Designing a nanobody against a GCN5-related N-acetyltransferase

This site on a GCN5-related N-acetyltransferase from Nitrobacteraceae mixes greasy and charged side chains across helix, strand and loop. A binder has to cover the nonpolar patches without leaving buried charges unpartnered.

Target sequence: MTDKPLHTLRPLERADLEKIGWMEAEIAKISFPDDPITDVGFYVKKLEKLFGDKEAATFVAERDGEIVGWSYVSIRRNFITKQPYGDYHSIYIDPSQRGSGLSNLLMNSVFDWCKAQKLDHVVFRTRATNEPMKGVLARVGFVPTQIYLEKPLKD

Starting nanobody: QVQLQESGGGLVQPGSSLRLSCAASGFTFDKYWMHWVRQAPGKGPEWVSIIGAESFYKNYATSVKGRFSISRDNPSKTLYLQMNSLRPEDSAVYYCARAKNPNNYAYLPNGAFAYRGQGTQVTVSS

All structures and effects on binding here are computed judgments of a modelled interface, not measurements. Numbering runs sequentially along each chain rather than by an antibody scheme, and residues are the nanobody's unless marked as the target's. Each design is made from the template, the best design so far.

1. Problem: Tyr105 in CDR3 rests on target Leu9 and Phe59. Which way does binding move with p.Tyr105Trp? Solution: Predicted binding stays about flat, and the template stands. Tryptophan touches the same residues, suggesting that either large aromatic suits this patch.

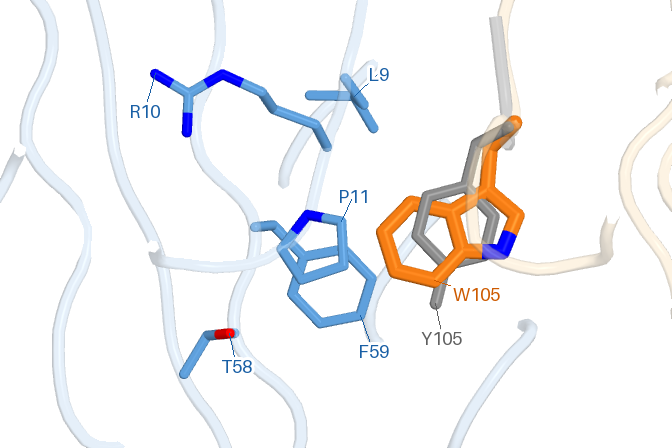
The p.Tyr105Trp swap, old side chain gray and new orange, with target Leu9, Arg10, Pro11, Thr58 and Phe59 in blue. Dashes in these pictures mark polar contacts in a single prediction; a bond that most other predictions lack is treated as absent in the text.

2. Problem: Trp33 in CDR1 lies against target Leu105 and Ser109, Gly52 in CDR2 grazes target Asp112, and Ala106 in CDR3 meets target Thr8. Can I order p.Trp33Phe/p.Gly52Val/p.Ala106Lys without worrying about losing binding? Solution: No, predicted binding drops sharply. No reliable pose emerges, so contacts cannot single out a swap.

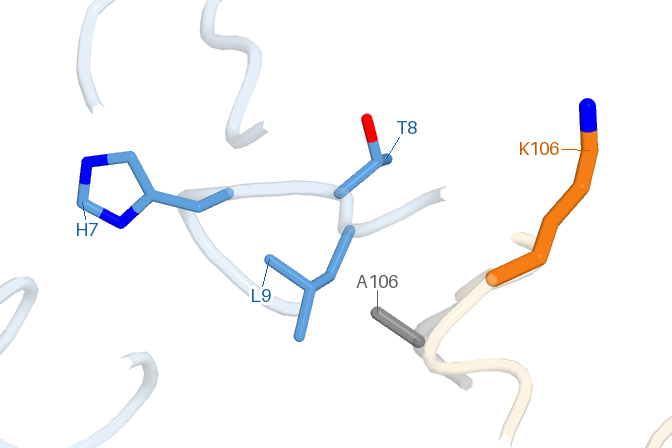
The p.Ala106Lys swap, overlaid on the template's pose, near target His7, Thr8 and Leu9.

3. Problem: Phe56 in CDR2 contacts target Asn108, Phe111, Asp112 and Lys115. In CDR3, Ala106 meets target Thr8 and Ala112 has no lasting partner. With p.Phe56Leu/p.Ala106Pro/p.Ala112Asp, would binding remain the same? Solution: No, it is predicted to decrease greatly. The pose becomes uncertain; proline might distort CDR3, but any of the swaps could be responsible.

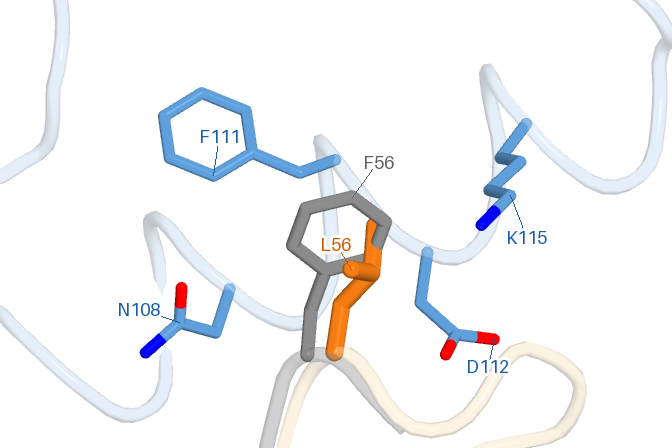
The p.Phe56Leu swap beside target Asn108, Phe111, Asp112 and Lys115.

4. Problem: In CDR3, Asn103 touches target Pro11, and Tyr105 covers target Leu9 and Phe59. Where does binding go with p.Asn103Leu/p.Tyr105Phe? Solution: Steeply downward, by prediction, with no dependable pose. Both swaps remove polar groups, and either loss might matter.

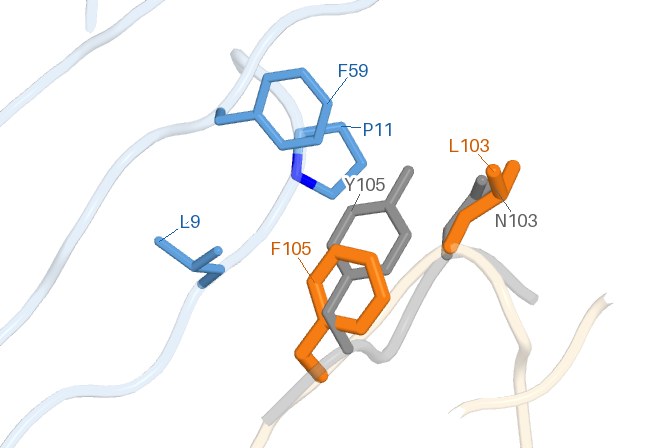
The p.Asn103Leu/p.Tyr105Phe swaps with target Leu9, Pro11 and Phe59.

5. Problem: Phe56 sits on the target helix at Asn108, Phe111, Asp112 and Lys115. Can I order p.Phe56Ile without risking binding? Solution: Yes, binding is expected to improve, and this becomes the template. Isoleucine keeps those contacts and the backbone hydrogen bond to target Asp112. The pose shifts: Tyr57 gains packing on target Leu9, Ser109 and Asp112 while leaving target Asn104, and Trp47 leaves target Lys4. The compact, beta-branched side chain may let CDR2 seat better.

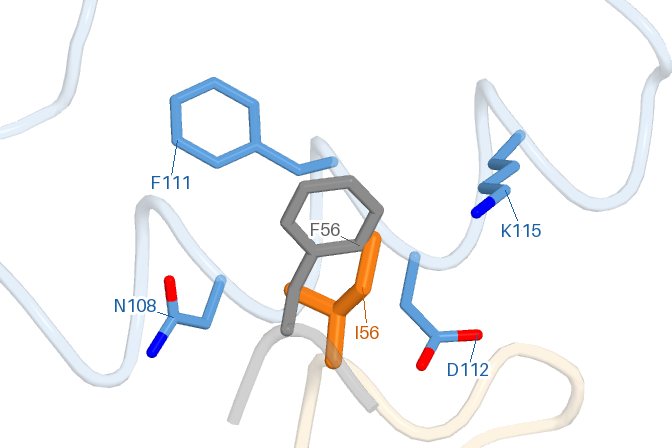
The p.Phe56Ile swap against target Asn108, Phe111, Asp112 and Lys115.

6. Problem: Ser55 in CDR2 hydrogen-bonds through its backbone to target Asp112. If p.Ser55Gly were the only difference, would binding remain the same? Solution: Yes, modelled binding is about equal, and the template stays. Glycine keeps the bond, so the side chain seems dispensable.

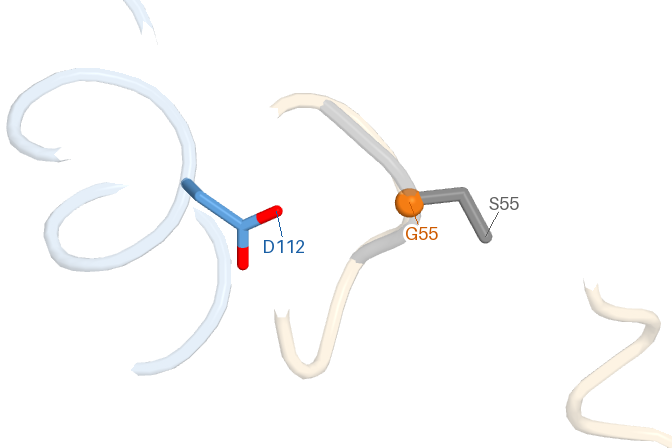
The p.Ser55Gly swap beside target Asp112.

7. Problem: Tyr57 in CDR2 contacts target Leu9, Leu105, Asn108, Ser109 and Asp112, while Tyr107 in CDR3 contacts target Pro5 and Thr8. Which way does binding move with p.Tyr57Phe/p.Tyr107Phe? Solution: Downward, in the prediction. Both rings keep their partners and Phe107 adds target Lys4, so the contacts do not explain the loss.

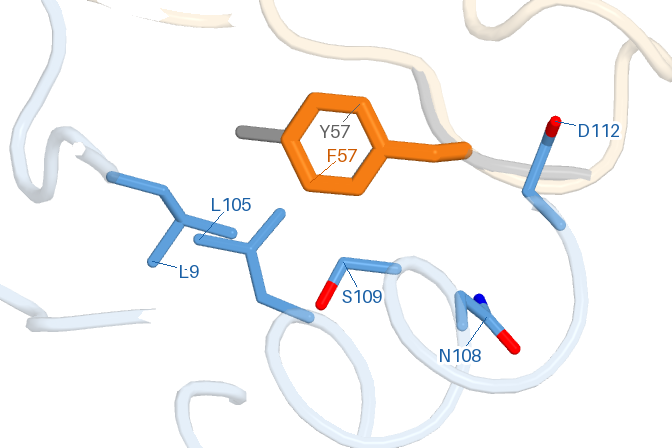
The p.Tyr57Phe swap among target Leu9, Leu105, Asn108, Ser109 and Asp112.

8. Problem: Asp30 in CDR1 has no regular partner. In CDR2, Ala53's backbone bonds to target Asp112, and Asn59 bonds to target His7's backbone and touches target Leu105. Can I safely order p.Asp30Glu/p.Ala53Asn/p.Asn59Tyr? Solution: No, computed binding falls heavily, with no trustworthy pose. Larger side chains might disrupt CDR2's hydrogen bonds, though no swap is isolated.

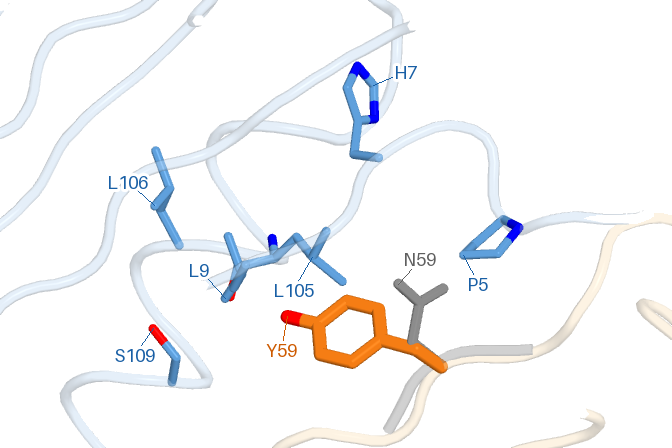
The p.Asn59Tyr swap, overlaid on the template's pose, near target Pro5, His7 and Leu105.

9. Problem: Gly52 grazes target Asp112, while nearby Glu54 bonds to it through the backbone and touches target Lys115 and Ala116. Tyr105 covers target Leu9, Arg10, Pro11 and Phe59 and bonds to target Thr58's backbone. Would binding be unchanged by p.Gly52Leu/p.Glu54Asp/p.Tyr105Arg? Solution: No, it is predicted to decrease. The nanobody docks differently: Leu52 meets target Val40, Asp54 loses steady contact, and Arg105 pairs with target Glu18 and bonds to target Ala15's backbone. These contacts apparently cannot replace the old ones.

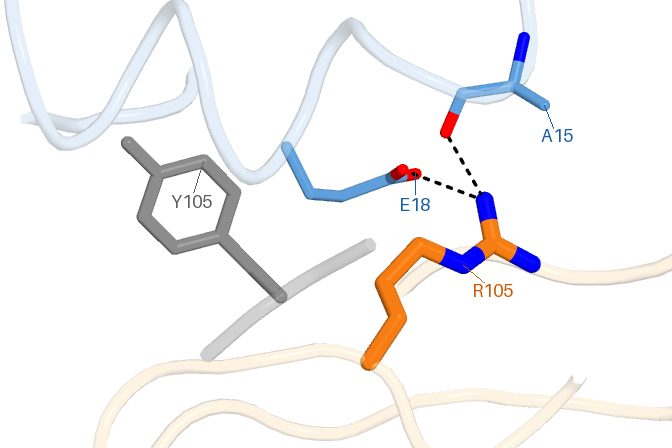
The p.Tyr105Arg swap, with the template overlaid on this design's pose, near target Ala15 and Glu18.

10. Problem: Ser55's backbone bonds to target Asp112, and Ala106 only brushes target Leu9. Which direction does binding take with p.Ser55Gly/p.Ala106Arg? Solution: Upward, as modelled, and both swaps enter the template. Gly55 keeps its bond, and Arg106 forms a salt bridge with target Glu13 despite the like charge of target Arg10 nearby. Since glycine alone is neutral, arginine probably supplies the gain.

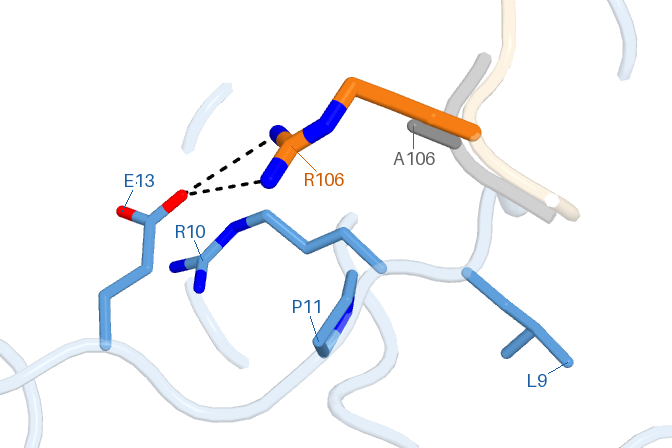
The p.Ala106Arg swap with target Leu9, Arg10, Pro11 and Glu13.

11. Problem: Ile56 rests on the target helix around Phe111, Asn104 in CDR3 lacks a steady partner, and Arg106 pairs with target Glu13. Can I order p.Ile56Leu/p.Asn104Asp/p.Arg106Pro without concern for binding? Solution: No, a large drop is predicted, and the pose is unresolved. Proline cannot form the salt bridge. Leu56 and Pro106 also occur in design 3, casting suspicion on one or both.

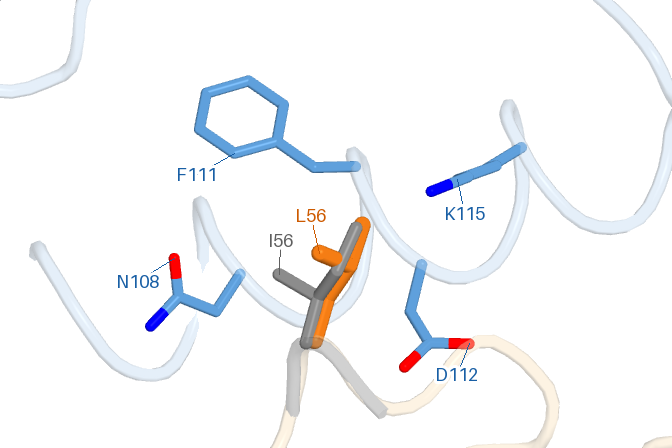
The p.Ile56Leu swap, overlaid on the template's pose, beside target Asn108, Phe111, Asp112 and Lys115.

12. Problem: Tyr105 spans target Leu9, Arg10, Pro11 and Phe59 and bonds to target Thr58. With only p.Tyr105Val, would binding remain the same? Solution: No, computed binding decreases drastically, and no convincing pose remains. Valine is probably too short to cover the patch, and its side chain cannot hydrogen-bond.

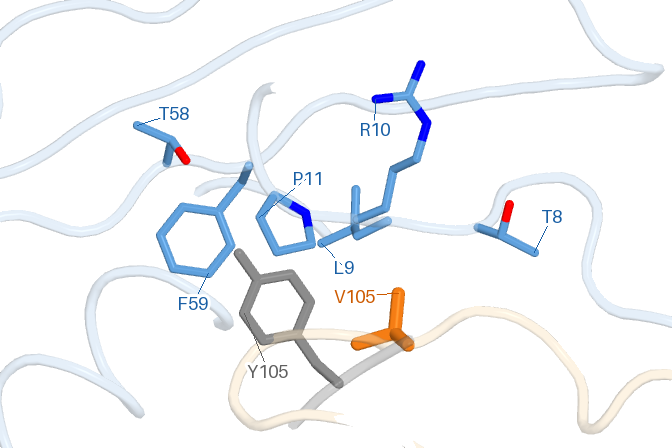
The p.Tyr105Val swap near target Leu9, Arg10, Pro11, Thr58 and Phe59.

13. Problem: Gly52 skims target Asp112, Tyr57 bridges the target's helix and Leu9, and Tyr105 covers the patch around target Phe59. Where does binding move with p.Gly52Asn/p.Tyr57Phe/p.Tyr105Ala? Solution: Far downward, by prediction, without a settled pose. Losing the ring at 105 could suffice, judging from valine, though the other swaps may contribute.

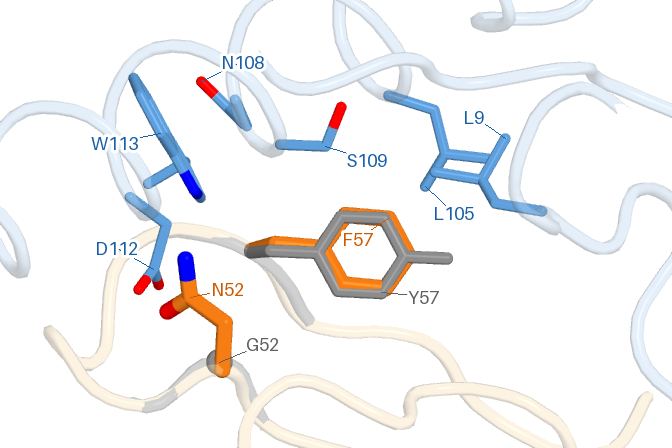
The p.Gly52Asn/p.Tyr57Phe swaps, overlaid on the template's pose, near target Leu9, Leu105, Asp112 and Trp113.

14. Problem: Ala53's backbone bonds to target Asp112, and Tyr105 lies across target Leu9 to Pro11 and Phe59. Can I order p.Ala53Asn/p.Tyr105Met without sacrificing binding? Solution: No, binding is expected to fall steeply. In a shifted pose, Met105 touches target Pro5, Thr8, Leu9 and Leu105, Asn53 touches target Asp112 without the bond, and Asn59 loses its bond to target His7. Either swap may pull the loops out of position.

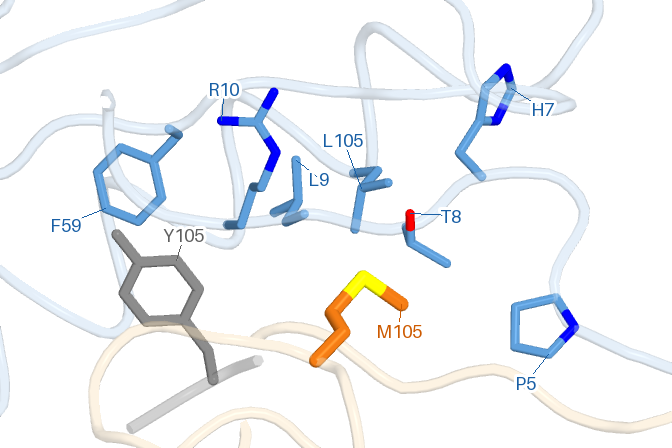
The p.Tyr105Met swap among target Pro5, Thr8, Leu9, Phe59 and Leu105.

15. Problem: Glu54 touches target Lys115 and Ala116, Tyr57 contacts target Leu9 and the helix, and Asn104 has no stable contact. Would binding stay the same with p.Glu54Gln/p.Tyr57Phe/p.Asn104Asp? Solution: No, it is predicted to increase, and all three join the template. Their contacts are unchanged, but Tyr105 gains a hydrogen bond to target Arg10's backbone. Removing a negative charge near target Asp112 or a hydroxyl near the target leucines may help, though credit cannot be divided here.

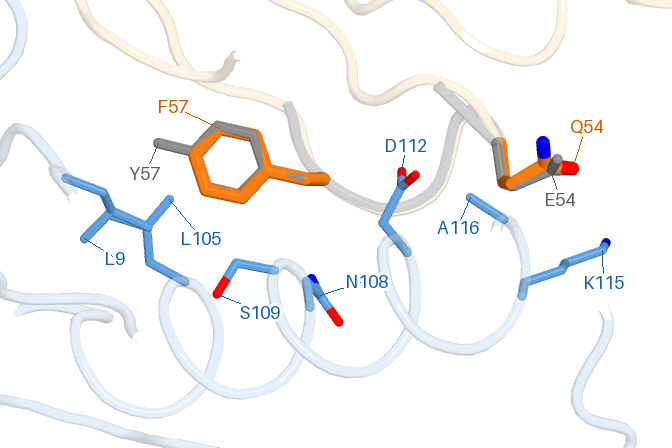
The p.Glu54Gln/p.Tyr57Phe swaps with target Leu9, Leu105, Asp112, Lys115 and Ala116.

16. Problem: Phe57 nestles against target Leu9, Leu105, Asn108, Ser109 and Asp112. Which way does binding move with p.Phe57Tyr? Solution: Predicted binding moves downward. Tyrosine keeps these partners, but framework Thr62 loses its packing on target Pro5, and Tyr107 on target Lys4. The plain ring seems better suited here, hinting that the loss in design 7 comes from Phe107, although the templates differ.

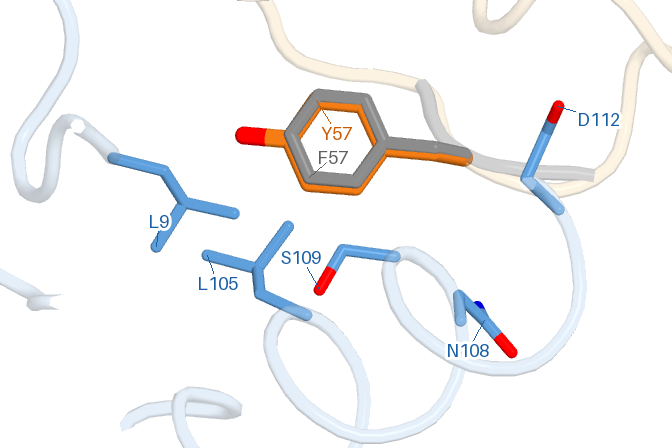
The p.Phe57Tyr swap among target Leu9, Leu105, Asn108, Ser109 and Asp112.

The best overall is design 15, carrying p.Glu54Gln/p.Ser55Gly/p.Phe56Ile/p.Tyr57Phe/p.Asn104Asp/p.Ala106Arg. Its interface is confidently modelled, and its predicted binding is far better than the starting nanobody's.

Final sequence: QVQLQESGGGLVQPGSSLRLSCAASGFTFDKYWMHWVRQAPGKGPEWVSIIGAQGIFKNYATSVKGRFSISRDNPSKTLYLQMNSLRPEDSAVYYCARAKNPNDYRYLPNGAFAYRGQGTQVTVSS

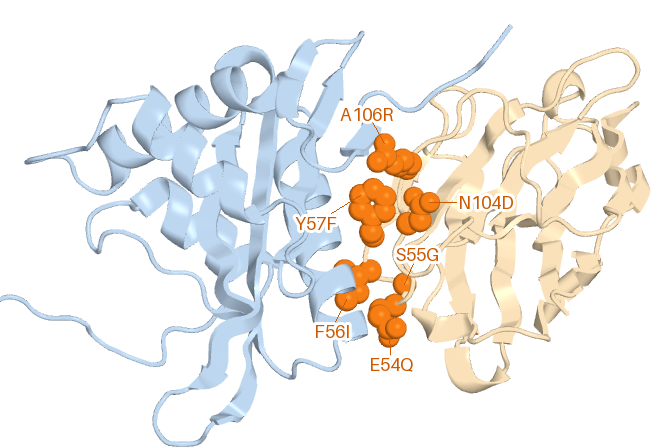
The final complex, target pale blue and nanobody pale orange, with side chains that differ from the start as orange spheres.

The predictions favor a CDR2 whose backbone, from 53 to 57, hydrogen-bonds to target Asp112, with isoleucine at 56 on the helix and phenylalanine at 57 against target Leu9 and Leu105. In CDR3 they favor tyrosine or tryptophan at 105, arginine at 106 to reach target Glu13, and probably tyrosine at 107. Asn59 and framework residues 61 to 63 hold the target's N-terminal loop.

They disfavor valine at 105 and, in the final setting, a hydroxyl at 57. Other nonaromatic residues at 105, larger residues at 52, 53 or 59, leucine at 56 and proline at 106 also merit caution, although each appears only alongside other swaps.